# Side-chain swaps in a nanobody against an addiction module protein

A lone tryptophan sat among glutamates at the largely helical binding site of the target, a bacterial addiction module protein. The binder was a 120-residue nanobody. Nothing was measured: all structures and outcomes here were computed predictions.

Target sequence: MARHSTLLSRAEELLTHDPFTLADAKALEELEELASGEEGLLIAEIWESAQGIADDEARLYMSGLR

Starting nanobody: QVQLVESGGGLVQAGGSLRLSCAASGFTLSDYTMAWYRQAPGKQRELVAAISRTGLTNYADFVKGRFTISRGNAKNTVYLQMNSLSVEDTAVYYCATLLPRRRPDREQYWGQGTQVTVSS

Predicted complex (target, then binder):
Amino acid sequence: MARHSTLLSRAEELLTHDPFTLADAKALEELEELASGEEGLLIAEIWESAQGIADDEARLYMSGLR
Amino acid sequence: QVQLVESGGGLVQAGGSLRLSCAASGFTLSDYTMAWYRQAPGKQRELVAAISRTGLTNYADFVKGRFTISRGNAKNTVYLQMNSLSVEDTAVYYCATLLPRRRPDREQYWGQGTQVTVSS
């Protein structure tokens, strides 16, 4: 593969946030929407991981989505 | 009635520029991640560029910095600025909403396409 993907790397960086906030959840949602193929699948796994570290506001937002 | 209408296509010399517009009606464009696709004869449709609701962008590798996607939410319109065009960019260009995985209540919409032809 010729280029490192910035979408997945940005999604991975969001998991390092403490706390993981509502703004982070919204950013992660958008990265997943932009991505395709394997990158999109990996970002979807990051979404699942993020729910475990999200603050209350972020968790409420994320639970309202599918 | 939902509609996406592309404009700004045409014939241009290699090295030239075009600006495509995609006007939305019947829905609020700012609620969607928007994309431009293209399809040349005999080829599969391919993603060119996408822009999220907050302005994050993603470009196909072949764009190589030549194109810029942007949105004018006040005009309910998305744009594609295309610079340094080459013959390989000849295609019908479509705008569309990206199908959001987390928001199943949203539908995907497509425009009819606008022809871009680059002559050498």

Residues were numbered sequentially along each chain, rather than by an antibody scheme. Each mutant was built on and compared with the baseline, the best design at that point.

## R101K and R103E

Both swaps lay in the binder's CDR3 loop. Arg101 had formed a salt bridge with target Glu32 and hydrogen bonds to the backbone of Glu32 and Ala35. Binder Arg103 had paired with target Glu29, hydrogen-bonded to Tyr61 and rested against Leu65. With both swaps made, the binder was predicted to bind worse.

The mutant could not be placed reliably and was dropped. A glutamate near target Glu29 may have been repelled, but the effects of the swaps could not be separated.

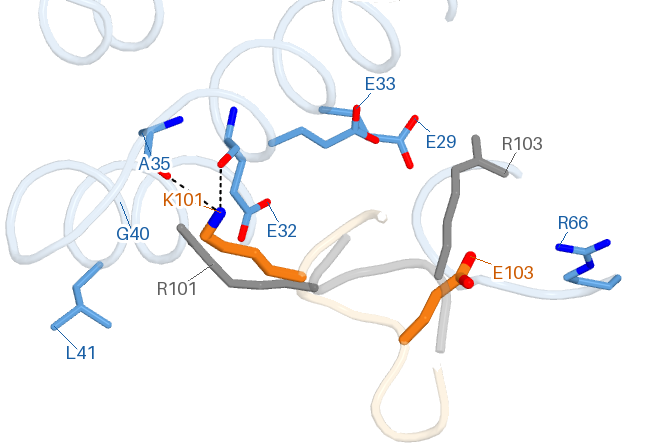
R101K and R103E, with old side chains in gray, new ones in orange and target residues, including Glu29, Glu32 and Ala35, in blue. In every panel, a dashed line is a polar contact in that particular model; a bond that most other predictions lack is treated as absent in the text.

## R101F

Binder Arg101, the partner of target Glu32 and Ala35, was changed on its own to phenylalanine. The prediction classed this mutant as affinity-reducing.

No dependable binding arrangement emerged, and the baseline stood. A bulky aromatic ring probably suited this polar spot poorly.

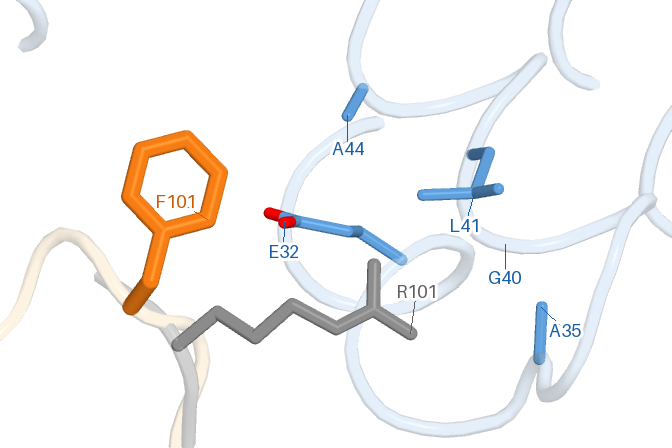
R101F beside target Glu32, Ala35, Gly40, Leu41 and Ala44.

## N58D and R102G

Asn58, in the binder's CDR2, had lain against target Leu7 and Leu34. Arg102, in CDR3, had stretched along target Glu32, Trp47 and Leu65, with salt bridges to Glu32 and Glu48 and a main-chain hydrogen bond to the backbone of Arg66. In this binder, the pair greatly reduced predicted binding.

The mutant had no trustworthy pose and was discarded. Glycine removed a well-connected side chain, while aspartate added negative charge against an acidic target; either could have contributed.

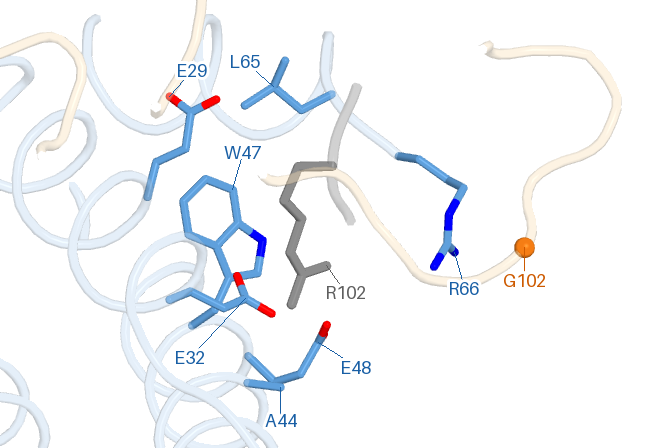
R102G laid onto the earlier design's pose, with target residues including Glu32, Trp47, Glu48 and Leu65.

## P104N

Pro104 in CDR3 had only grazed target Arg66. Within the binder, the change to asparagine left predicted affinity about the same.

Asn104 made no lasting contact. Binder Thr33 gained packing against target Glu33, as did binder Pro100 against Glu32, and binder Leu56 shifted from target Leu31 to Leu34. Binder Arg102 lost its packing against target Glu32 and its backbone bond with Arg66. These changes may have cancelled out, and the swap was not kept.

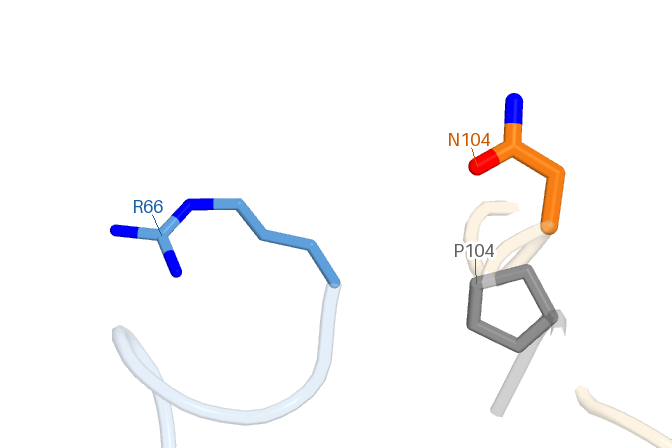
P104N next to target Arg66.

## R53Y

Arg53 in CDR2 had made salt bridges with target Glu29 and Glu30. Once tyrosine took its place, the binder was expected to hold the target more loosely.

The modelled complex was too uncertain to read contacts from. A neutral ring presumably could not replace a positive charge between neighbouring carboxylates, and arginine stayed.

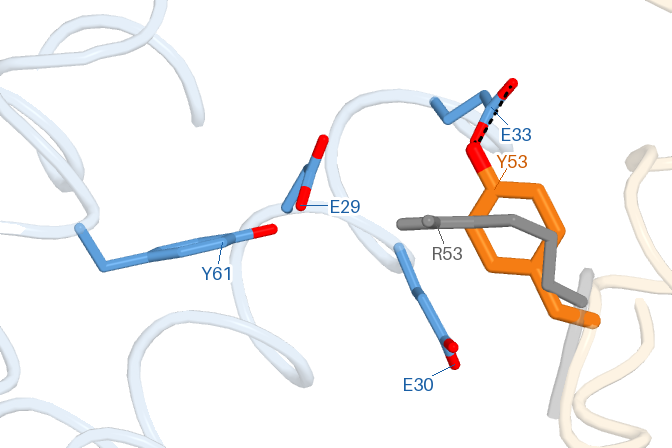
R53Y with target Glu29, Glu30, Glu33 and Tyr61.

## T54H

Thr54 in CDR2 had sat against target Glu30, hydrogen-bonding to it through both backbone and side chain. With histidine there, the binder was predicted to bind about equally well.

His54 reproduced all of these interactions, suggesting that the position could accept another hydrogen-bond donor. The baseline kept threonine.

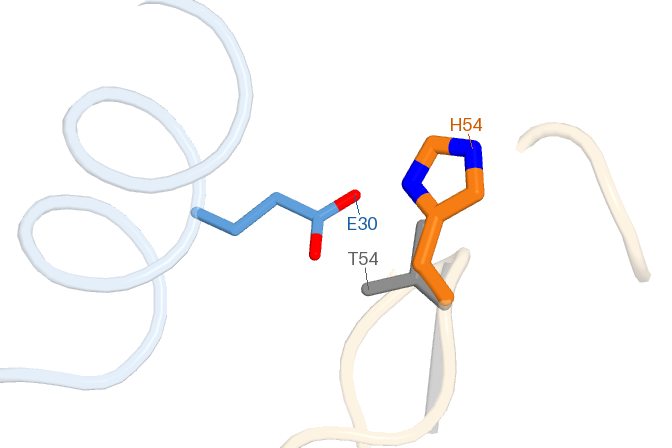
T54H beside target Glu30.

## L99Q

Leu99 in CDR3, which had no consistent contact with the target, became glutamine. This mutant was classed as affinity-enhancing in the prediction.

Gln99 had no consistent contact either, so the interface did not explain the gain, although an effect on loop shape was possible. L99Q entered the baseline.

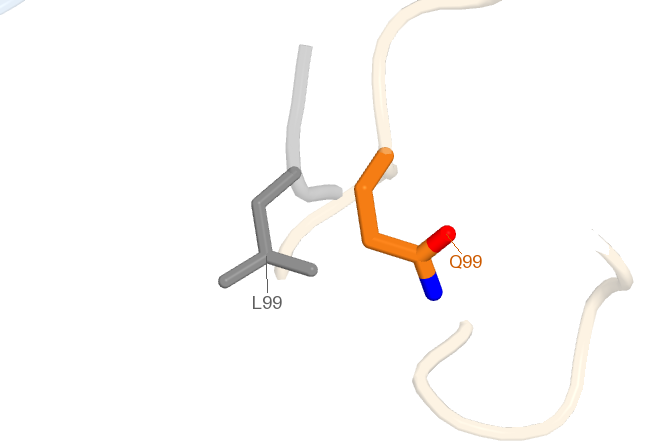
L99Q, with no target residue near enough to be drawn.

## R53Y and R101F

In the updated baseline, binder Arg53 had a salt bridge with target Glu30, while binder Arg101 only brushed target Glu32, Ala35 and Gly40. In this binder, the two aromatic swaps together sharply reduced predicted binding.

No credible pose was found, and neither swap was kept. Each had been unfavorable alone on the earlier baseline, so their penalties plausibly accumulated.

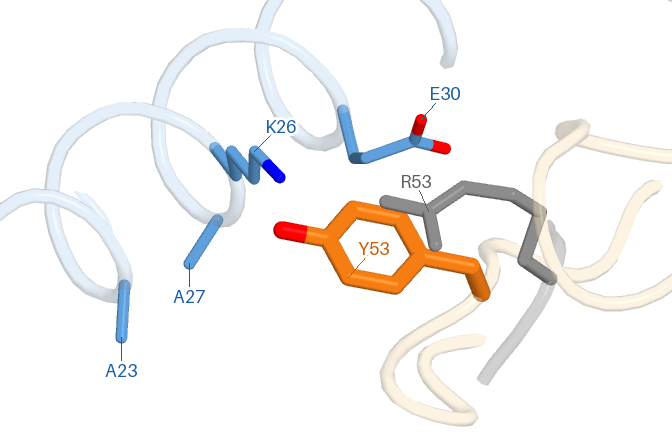
R53Y with target Ala23, Lys26, Ala27 and Glu30.

## R102E

Binder Arg102 had lain against target Glu32 and Trp47, forming a salt bridge with Glu32 and hydrogen bonds to the backbone of Arg66. The change to glutamate caused a large decrease in computed affinity.

The mutant's position on the target was unresolved, and the baseline was retained. Reversing the charge likely turned attraction to this acidic patch into repulsion.

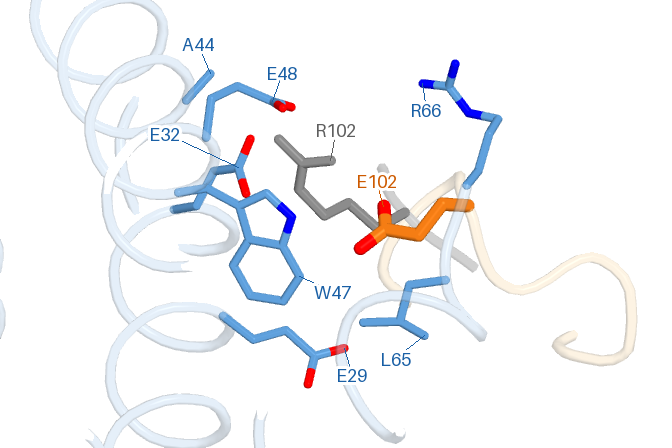
R102E laid onto the earlier design's pose, near target Glu32, Trp47, Glu48 and Arg66.

## L98Y

Leu98 in CDR3 had leaned on target Glu33. Once it became tyrosine, the binder was predicted to bind more loosely.

Tyr98 still touched Glu33. Binder Arg53 regained its salt bridge with target Glu29, and binder Leu56 lost a contact with target Arg10. These mixed changes gave no clear explanation, though the larger ring may have fitted less comfortably. Leucine stayed.

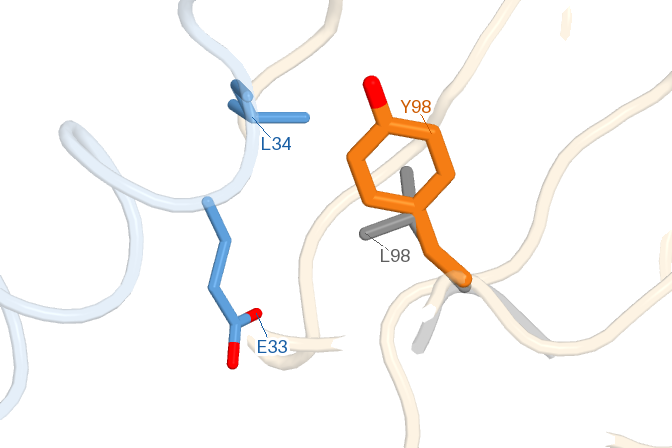
L98Y alongside target Glu33 and Leu34.

## S52N

Ser52 in CDR2 had nestled against target Glu30 and Leu34. With asparagine substituted, the binder was expected to bind worse.

Asn52 kept only the Leu34 contact. Hydrogen bonds also disappeared between binder Thr33, in CDR1, and target Glu33, and between binder Thr54 and target Glu30. The larger side chain may have nudged nearby residues out of position, and it was not adopted.

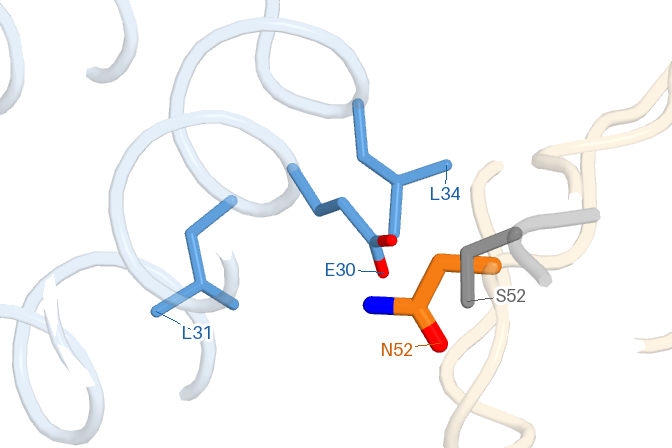
S52N with target Glu30, Leu31 and Leu34.

## T54S and R101P

Binder Thr54 had hydrogen-bonded to target Glu30, and binder Arg101 had made only glancing contact with target Glu32, Ala35 and Gly40. The computed classification for this double mutant was affinity-enhancing.

Ser54 bonded to Glu30 through both backbone and side chain, while Pro101 settled against target Glu32 and Glu33. Binder Arg53 recovered its salt bridge with target Glu29, although packing was lost between binder Leu56 and target Arg10, and between binder Arg102 and target Glu32. Proline may have stiffened CDR3 in a useful shape, and serine may have eased the approach to Glu30, but neither was tested alone. Both joined L99Q in the baseline.

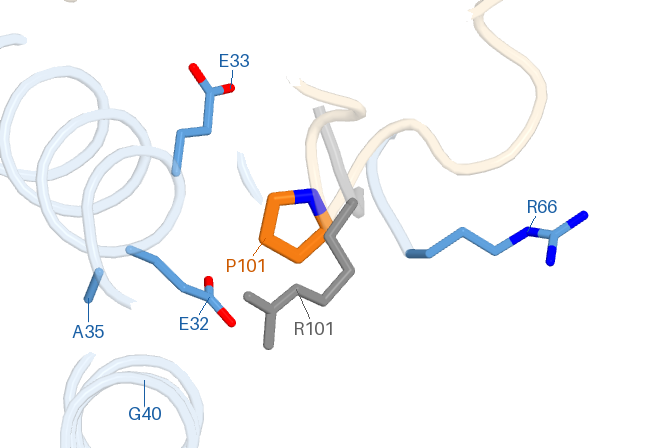
R101P among target Glu32, Glu33, Ala35, Gly40 and Arg66.

## R102K

Binder Arg102 now bridged target Glu32 and Glu48, lay against Trp47 and Leu65, and hydrogen-bonded to the backbone of Arg66. In this binder, lysine at that position strongly reduced predicted binding.

Lys102 preserved the Glu32 salt bridge, the packing and the backbone-to-backbone bond, but lost the Glu48 bridge and the additional bond to Arg66. Binder Arg53 and Pro104 lost packing against target Glu30 and Arg66, respectively, while binder Leu56 picked up target Leu34. Positive charge alone seemed insufficient, probably because arginine's broad guanidinium group can reach partners that lysine's compact amine cannot span. The swap was rejected.

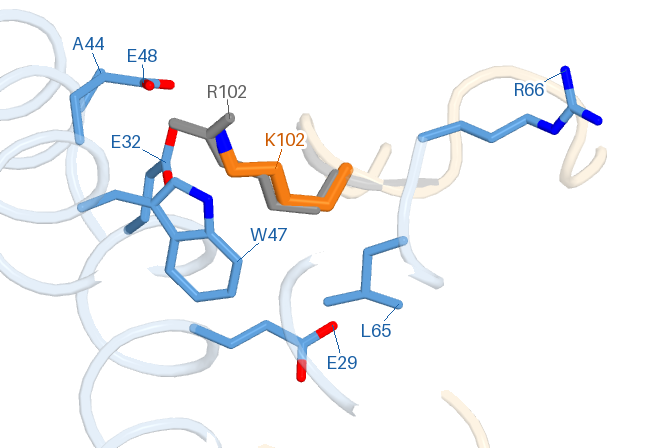
R102K with target Glu32, Trp47, Glu48, Leu65 and Arg66.

## S54D

Binder Ser54 had held target Glu30 through backbone and side-chain hydrogen bonds. The change to aspartate decreased the binder's modelled affinity.

Asp54 still touched Glu30, but the hydrogen bonds were gone and two negative charges sat close together. That probably outweighed a new contact between binder Leu56 and target Leu34. Serine remained.

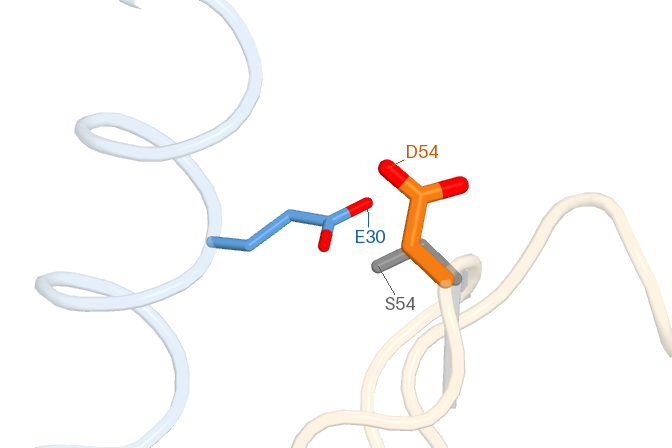
S54D next to target Glu30.

## R102Y

Tyrosine replaced binder Arg102, which had engaged target Glu32, Trp47, Glu48, Leu65 and Arg66. Once this swap was made, the binder was predicted to bind far more loosely.

No reliable complex was obtained, and arginine was retained. Tyrosine can pack against tryptophan, but here it apparently could not make up for arginine's salt bridges and hydrogen bonds.

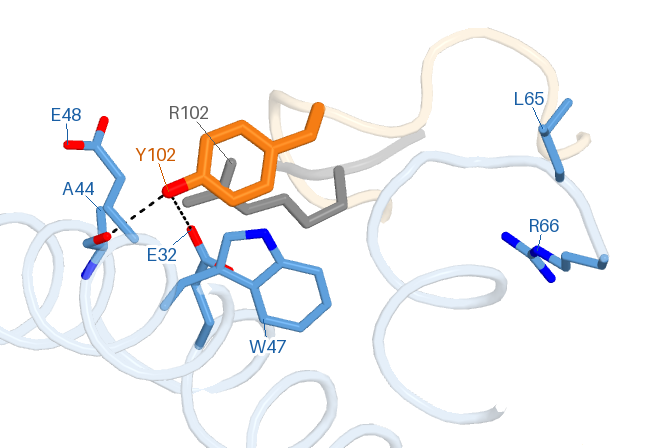
R102Y near target Glu32, Trp47, Glu48 and Leu65.

## L29F

Leu29 in the binder's CDR1 had made no persistent contact with the target. With phenylalanine in its place, the binder was predicted to bind better.

Phe29 likewise made none, though binder Arg102 regained its packing against target Glu32. The ring may have helped indirectly by supporting the loops, but the contacts did not establish a cause. L29F was carried forward.

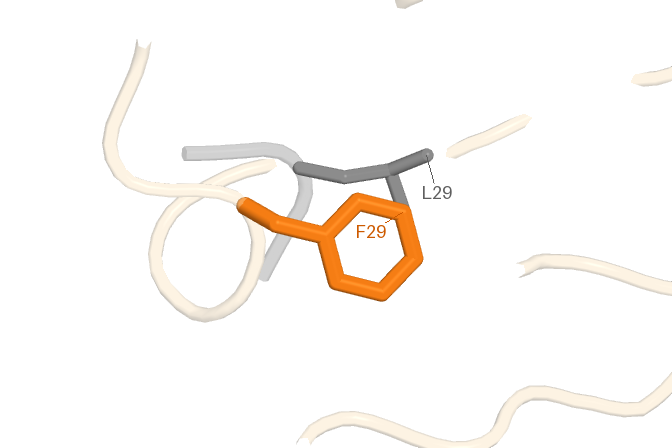
L29F, with no target residue within drawing range.

## The design carrying L29F, T54S, L99Q and R101P

The best design overall combined these four swaps. It was predicted to bind far better than the starting nanobody, with moderate confidence in the modelled interface.

Final nanobody: QVQLVESGGGLVQAGGSLRLSCAASGFTFSDYTMAWYRQAPGKQRELVAAISRSGLTNYADFVKGRFTISRGNAKNTVYLQMNSLSVEDTAVYYCATLQPPRRPDREQYWGQGTQVTVSS

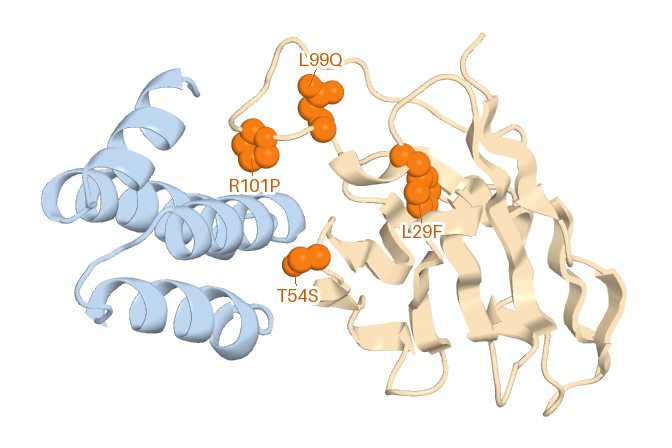
The whole final complex, with the target in pale blue, the binder in pale orange and side chains that differ from the start as orange spheres.

Above all, the predictions favored arginine at binder position 102, where it paired with target Glu32 and Glu48, lay against Trp47 and Leu65, and bonded to the backbone of Arg66. Binder Arg53 supplied further positive charge to target Glu29, Glu30 and Glu33. Binder Arg103 engaged target Glu29, Tyr61 and Leu65, although it was never changed alone.

Around these arginines, the predictions favored a small side chain at binder position 52 and a hydrogen-bond donor at 54, both facing target Glu30. Proline at 101 was favored in combination with serine at 54. Binder Thr33, Leu56, Asn58, Pro100 and Pro104 completed the interface, while Gln99 and Phe29 helped without steadily touching the target.

The predictions argued against replacing binder Arg102, even with lysine, and against placing an acidic side chain beside the target's glutamates. They also disfavored asparagine at binder position 52 and the aromatic rings tried at 53, 98 and 101.